Scientist: A methionine in a helix near the C-terminus of the phosphatase NudJ lies in the middle of the site our 86-residue minibinder is modelled to cover.

The target sequence is: MTYREGRFWQPDVTVATIVVRDGTFLMVEEMASGRCVINQPAGHLEPDESLCEAALRETREETGWDVRLTGFVGAYQWKAEETGRHYLRFAFMAEPLALDETRTLDTGIVQARWMSLAELHADAARHRSPLVQKVIDDAMAGRVSPLDMLVHVS

The starting binder is: GINEVFDNIIRRVKALSEKTGNVELRLIKLALRVAQKEGVEELKAVLEAYKRLVKYQEEQGFDPDVIKEAKKLQKEMEELIERMEQ

Computed backbone of the complex, before any changes:
Amino acid sequence: MTYREGRFWQPDVTVATIVVRDGTFLMVEEMASGRCVINQPAGHLEPDESLCEAALRETREETGWDVRLTGFVGAYQWKAEETGRHYLRFAFMAEPLALDETRTLDTGIVQARWMSLAELHADAARHRSPLVQKVIDDAMAGRVSPLDMLVHVS
Amino acid sequence: GINEVFDNIIRRVKALSEKTGNVELRLIKLALRVAQKEGVEELKAVLEAYKRLVKYQEEQGFDPDVIKEAKKLQKEMEELIERMEQ
């Protein structure tokens, strides 16, 4: 890995949220490179927001759901094979609070839906990446930390 | 019947969740309710998650009596799957 003169290399910093309701998971179906894929509500960290704020924002933008974060699952790092881009993703658990059905979803979002574990397994070929299932598996296995593990120093 | 076996397993997972205060056991309980409605493929998926949870709890040093009951429930879920596939 090489730093550029005058700049430090940086990964794509993203967040993802596992929203759980009655044994099912809130998933987003979206168009990516002409394919309809399945992912957690997820997106890039924006300037001047905390990781937790980004998770809440992306979840609302992509699904219309306001949620309460209940835990931190982990930081996941990978390199996307086709693009060579390096991702650093912070994954959270959450529970739903309220849905604004009048909200227009982000461009490219086909729909948000609640999926069971078996439905997720059956549709594995449509997952945006192997990380979609791994984060759920890790969370269900008990690999969840308190949110205060993440400190936003303002 | 099959529903009665599910009810028994769910009740006992709920009891373990309450005894331990473990959030993930509460999630398993809810996923088992989904499996009760949806069938054997759902139960297989829940069992995979449950086995990972039990292994993690054992590694973390949970009460041996809790682990013993959890493993007994795991075996009962395996037997229920076999019954549902006959």

How do they meet?

Colleague: That methionine is the target's Met140, and Leu27 from the binder's second helix and Ala49 from its third both rest against it. On one side the binder reaches the target's Ser116 to His121, and on the other the target's loop at Gly142 and Arg143. Every structure and every effect on binding we discuss is computed, not measured. Each round makes one substitution in the incumbent, the best design so far.

Scientist: What does Glu48Ile do, in the third helix?

Colleague: Predicted binding is unchanged. Glutamate only grazes the target's His121, while isoleucine settles against it, but the closer contact brings no clear benefit. The start remains the incumbent.

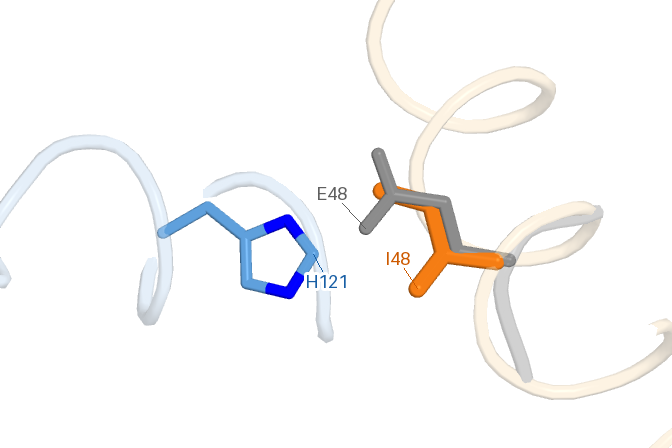
Glu48Ile beside the target's His121, with the old side chain gray, the new one orange and target residues blue. Each close-up shows one of several predicted models, with close polar atoms joined by dashes; the text follows the consensus of the predictions, so the two can differ.

Scientist: And Ala45Gln, one turn earlier?

Colleague: It is far inferior by the score. Glutamine touches the target's Leu117, Ala118 and His121 just as alanine does, so the contacts alone don't explain the loss. A long polar side chain may be awkward to accommodate there.

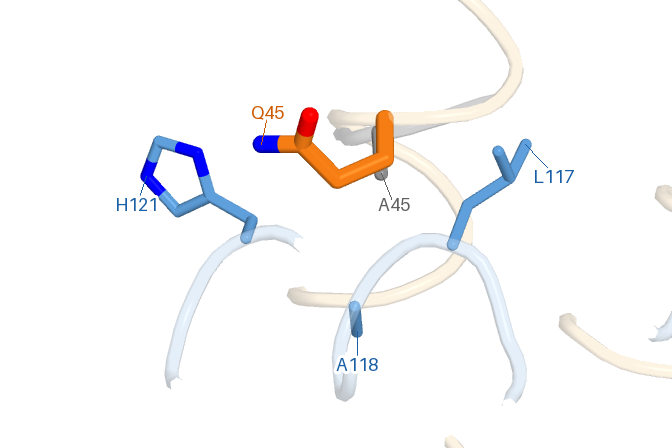
Ala45Gln with the target's Leu117, Ala118 and His121.

Scientist: What about Glu42Pro, early in that helix?

Colleague: Predicted binding is greatly reduced, and the variant cannot be placed reliably on the target. Glutamate hydrogen-bonds to the target's Ser116 and to the backbone of its Leu117 and Ala118, where a helix begins. Exposed backbone NH groups at such a spot suit a carboxylate, which proline cannot imitate.

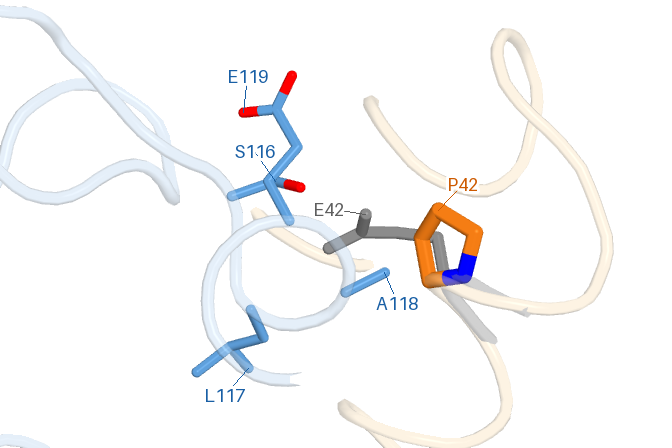
Glu42Pro laid onto the earlier design's pose, with the target's Ser116 to Glu119.

Scientist: How does Ala45Tyr fare?

Colleague: It is far inferior by the score, with no dependable bound arrangement. Alanine sits close against the target's Leu117, Ala118 and His121, and I infer that a large, rigid ring does not fit there.

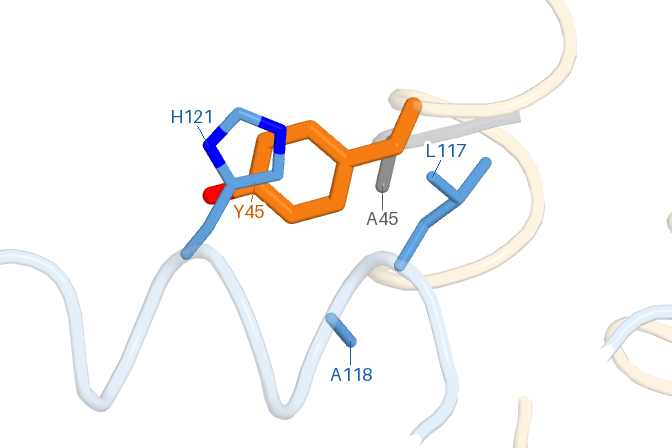
Ala45Tyr with the target's Leu117, Ala118 and His121.

Scientist: Farther along the third helix, what comes of Leu53Asn?

Colleague: Predicted binding is improved, and this becomes the incumbent. Leucine simply leans on the target's Ala141. Asparagine keeps that contact and hydrogen-bonds to the backbone of the target's Met140 and Ala141. These end a helix, where free carbonyls plausibly welcome an amide donor. Elsewhere, the binder's Glu24, Leu27 and Ile28 gain contacts with the target's Val144, Met93 and Met140, respectively.

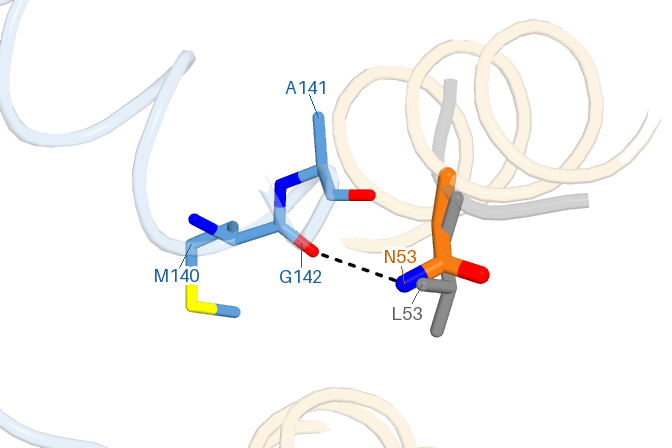
Leu53Asn with the target's Met140, Ala141 and Gly142.

Scientist: With Asn53 in place, what does Tyr56Lys do?

Colleague: Predicted binding is sharply reduced. Tyrosine lies across the target's Ala141, Gly142 and Arg143, whereas lysine hardly reaches Ala141. The binder's Asn53 also loses its hydrogen bond to that alanine, so the ring probably both covers the loop and steadies its neighbour.

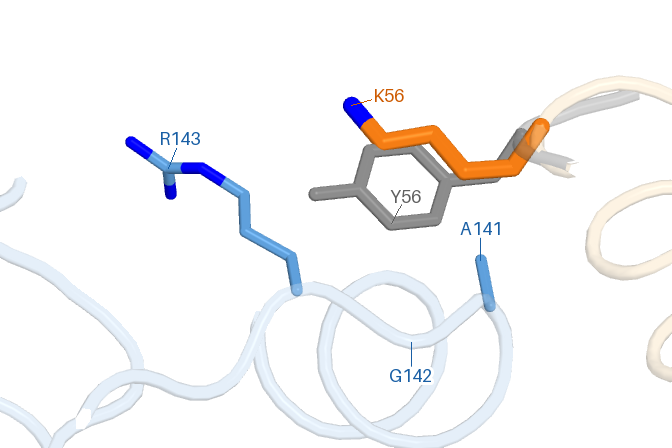
Tyr56Lys with the target's Ala141, Gly142 and Arg143.

Scientist: And the round with Glu42Trp?

Colleague: That variant is far inferior by the score, and its placement is uncertain. Tryptophan cannot reproduce glutamate's hydrogen bonds to the target's Ser116, Leu117 and Ala118. Since proline fares similarly, the missing carboxylate is the likely common cause.

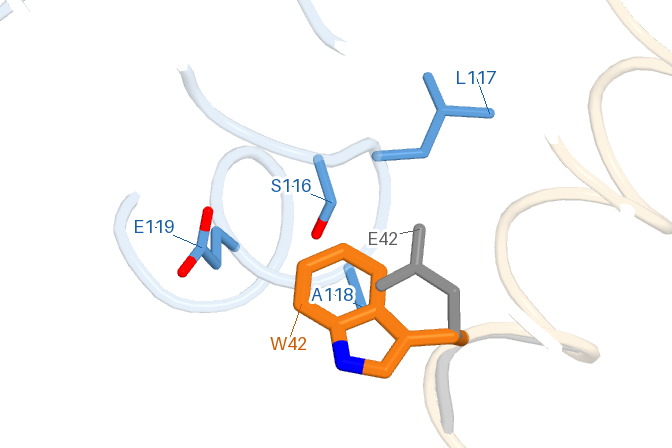
Glu42Trp laid onto the earlier design's pose, with the target's Ser116 to Glu119.

Scientist: What happens with Arg52Lys, also in the third helix?

Colleague: Predicted binding is reduced. Both side chains lie against the target's Asp137 and form a salt bridge with it, so the contacts don't account for the difference. Arginine stays.

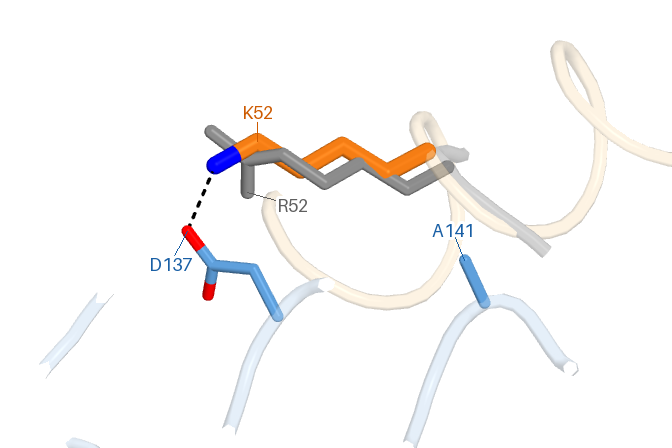
Arg52Lys with the target's Asp137 and Ala141.

Scientist: Over in the second helix, how about Glu24Lys?

Colleague: It is far inferior by the score. Glutamate touches the target's Gly142 and Val144. Lysine keeps the first contact, even adding a hydrogen bond to that backbone, but loses the second. The lost packing, or a positive charge near the target's Arg143, may outweigh the new bond.

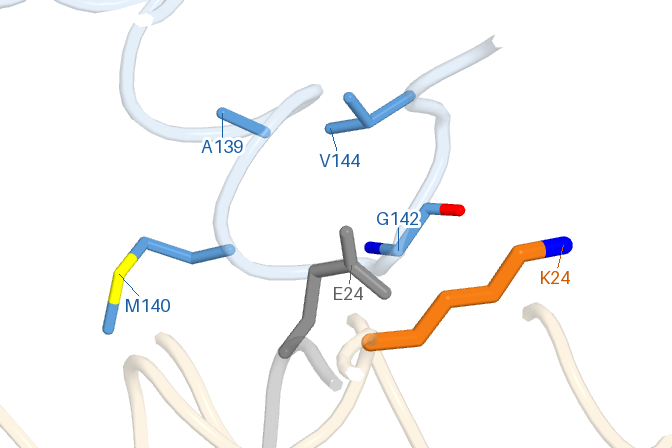
Glu24Lys with the target's Ala139, Met140, Gly142 and Val144.

Scientist: What does Arg52Glu give?

Colleague: Greatly reduced predicted binding. The salt bridge to the target's Asp137 disappears, and glutamate rests on the target's Ala141 instead, presumably repelled by the aspartate. The binder's Asn53 loses its bond to that alanine, and a new contact between the binder's Leu27 and the target's Val20 does not compensate.

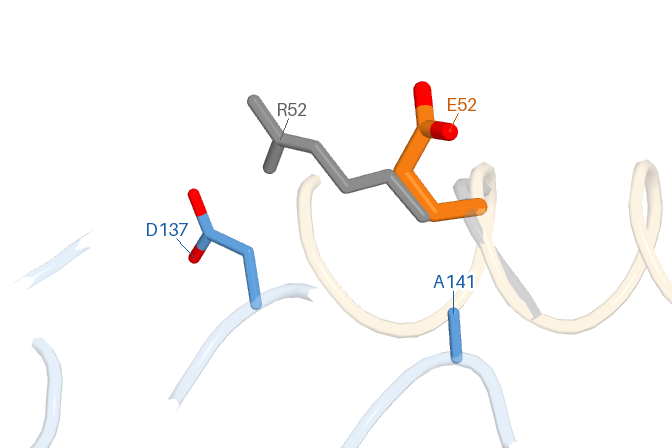
Arg52Glu with the target's Asp137 and Ala141.

Scientist: And Glu24Gly?

Colleague: Predicted binding is greatly improved, making this the incumbent. Glycine gives up glutamate's packing against the target's Gly142 and Val144, and only skims the target from Ala139 to Gly142. Its neighbours gain, however: the binder's Val23 now meets the target's Met93 and Val144, and the binder's Leu27 reaches the target's Val20. Removing the side chain seems to let the helix settle onto this hydrophobic patch. In exchange, the binder's Ile28 and Leu30 leave the target's Met140 and Asp22, respectively.

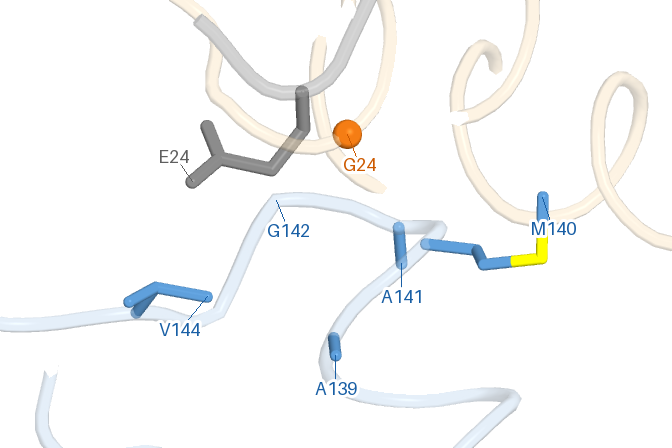
Glu24Gly with the target's Ala139 to Gly142 and Val144.

Scientist: In the binder carrying Gly24 and Asn53, what does Ala45Ser do?

Colleague: It leaves predicted binding unchanged. Serine keeps alanine's contacts with the target's Leu117, Ala118 and His121 and adds a hydrogen bond to the histidine. That bond may only repay the cost of taking a hydroxyl out of water. Alanine stays.

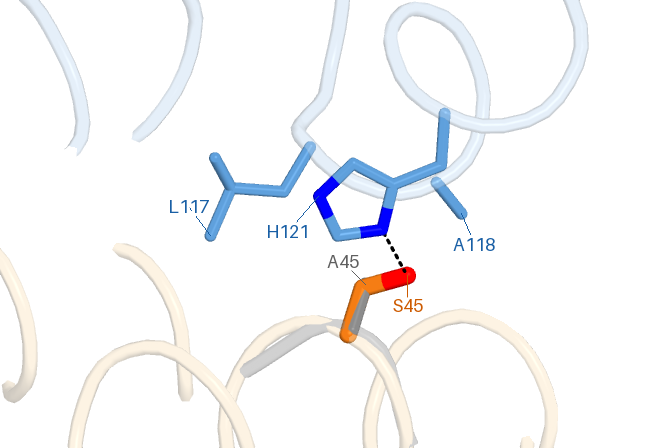
Ala45Ser with the target's Leu117, Ala118 and His121.

Scientist: How does Arg52Lys fare in this incumbent?

Colleague: This time it is level by the score, and arginine is retained. Lysine again preserves the salt bridge to the target's Asp137. The binder's Asn22 also gains a hydrogen bond to the target's Ala141 backbone, and the binder's Ile28 regains the target's Met140. These may offset whatever lysine costs in the earlier round.

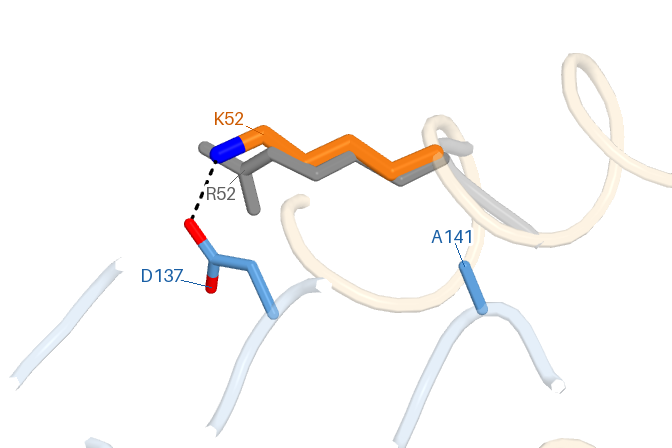
Arg52Lys with the target's Asp137 and Ala141.

Scientist: What about Ala45Leu?

Colleague: Predicted binding is unchanged, so the incumbent stands. Leucine meets the target's Leu117, Ala118 and His121, as alanine does. Size alone therefore cannot explain the glutamine and tyrosine results. Shape and polarity may matter, but so may the background, since those two variants lack the binder's Gly24 and Asn53.

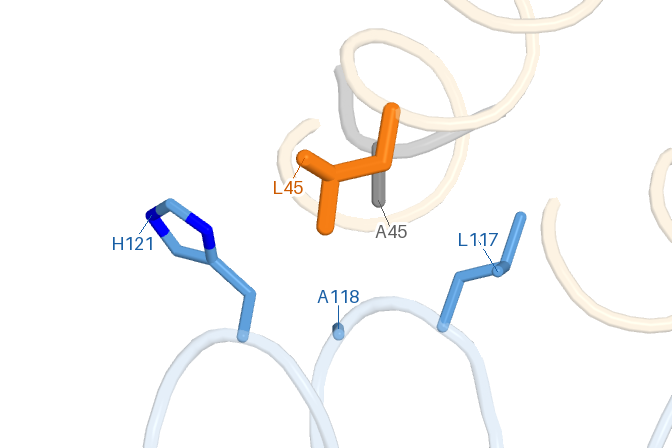
Ala45Leu with the target's Leu117, Ala118 and His121.

Scientist: And Gly24Leu?

Colleague: It is far inferior by the score, and no convincing complex emerges. Glycine lies right beside the target's Ala139 to Gly142, so a branched side chain probably wedges the surfaces apart.

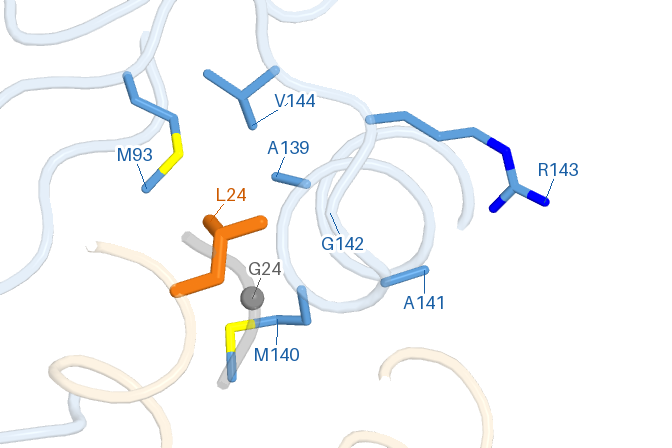
Gly24Leu with the target's Met93 and Ala139 to Val144.

Scientist: What does Gly24Tyr do?

Colleague: Predicted binding is greatly reduced. Unlike glycine, tyrosine presses against the target's Met93, Gly142 and Val144. But the binder's Val23 loses the target's Met93 and Val144, and the binder's Leu27 loses the target's Val20, while the binder's Leu30 returns to the target's Asp22. The ring appears to undo the close fit that glycine permits.

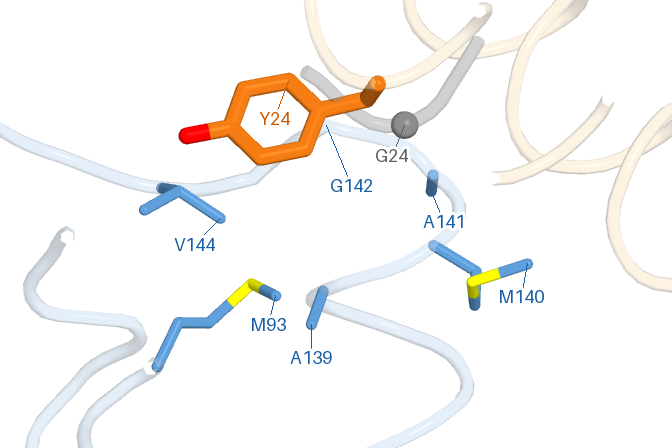
Gly24Tyr with the target's Met93, Ala139 to Gly142 and Val144.

Scientist: Next door, how does Leu25Asp turn out?

Colleague: It is about equal by the score and is not kept. Leucine only brushes the target's Met140, and aspartate makes no lasting contact. The binder's Asn53 loses its hydrogen bonds to the target's backbone without evident penalty, which cautions against crediting those bonds alone for asparagine's advantage.

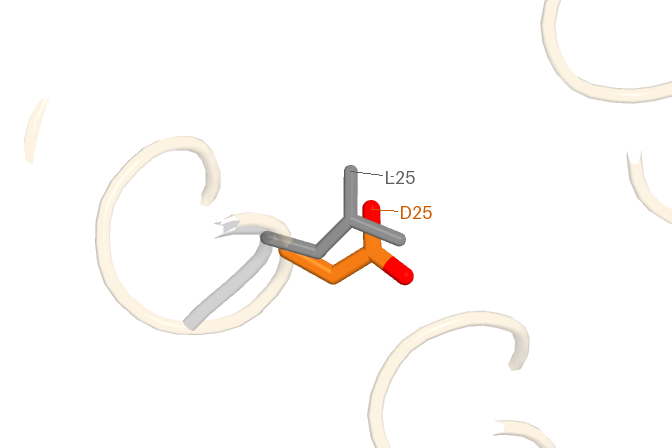
Leu25Asp, with no target residue close enough to be drawn.

Scientist: And Val34Asn, farther along the second helix?

Colleague: Predicted binding is unchanged, and valine stays. Valine rests on the target's Gly23, whereas asparagine makes only glancing contact with the target's Asp22, Gly23, Thr24 and Ser116. This edge of the interface seems to contribute little.

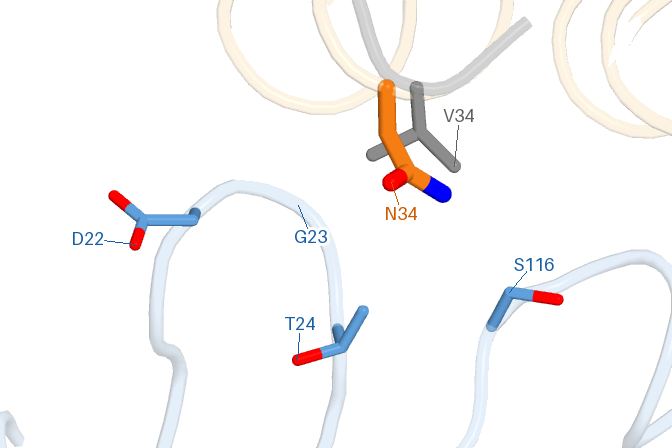
Val34Asn with the target's Asp22, Gly23, Thr24 and Ser116.

Scientist: What comes of Ala31Phe, one turn back?

Colleague: It is inferior by the score. Alanine scarcely touches the target's Gly23, Leu117 and Met140, while phenylalanine presses on all of them, plus the target's Val20 and Phe25. The added contacts don't explain the loss, though the ring may crowd the interface.

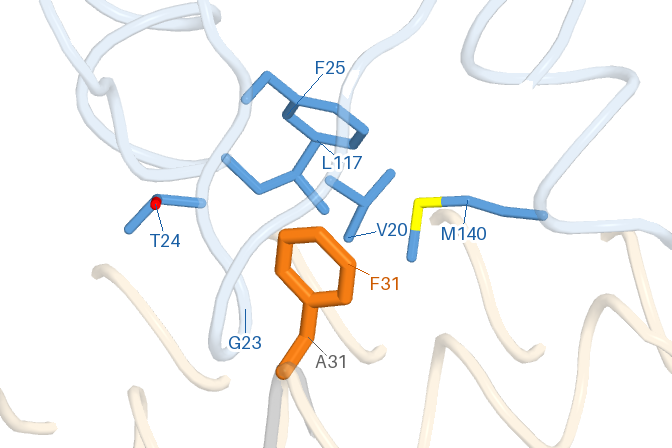
Ala31Phe with the target's Val20, Gly23, Thr24, Phe25, Leu117 and Met140.

Scientist: Which design is best overall?

Colleague: The one carrying Leu53Asn and Glu24Gly. Its predicted binding is greatly improved over the start, and its interface is modelled with confidence.

Its sequence is: GINEVFDNIIRRVKALSEKTGNVGLRLIKLALRVAQKEGVEELKAVLEAYKRNVKYQEEQGFDPDVIKEAKKLQKEMEELIERMEQ

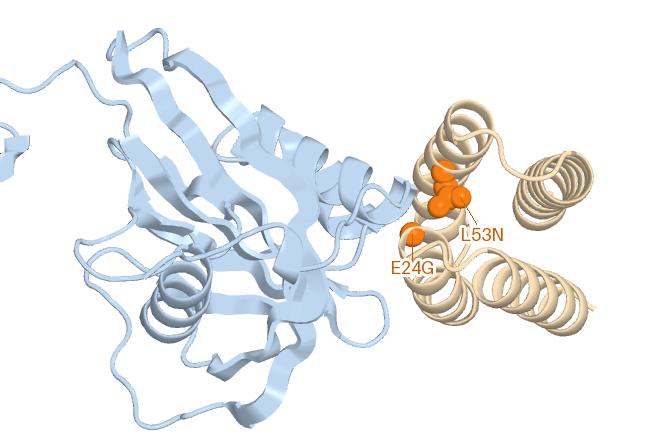
The final complex, with the target pale blue, the binder pale orange and the substitutions Glu24Gly and Leu53Asn as orange spheres.

Scientist: So what does this target want from a binder?

Colleague: On the binder's second helix, the predictions favor glycine at 24, with hydrophobic Val23 and Leu27 covering the patch formed by the target's Val20, Met93, Met140 and Val144.

On the third helix, they favor Glu42 for the start of the target's helix at Leu117, and Asn53 for the target's helix end at Met140 and Ala141. Binder position 52 needs a positive charge facing the target's Asp137, with arginine the safer choice. The binder's Tyr56 should cover the target's Ala141 to Arg143. The binder's Ala49 also rests on the target's Met140, and its Glu59 forms a salt bridge with the target's Arg143, though these, like binder positions 23 and 27, are not varied here.

The predictions disfavor replacing the binder's Glu42, or putting bulk at 24, an acid at 52, lysine at 56 or phenylalanine at 31. At 45, alanine, serine and leucine do about equally well in the best design, while glutamine and tyrosine do poorly in the starting one. Extra contacts from one side chain seem to count for less than how well the whole helix sits.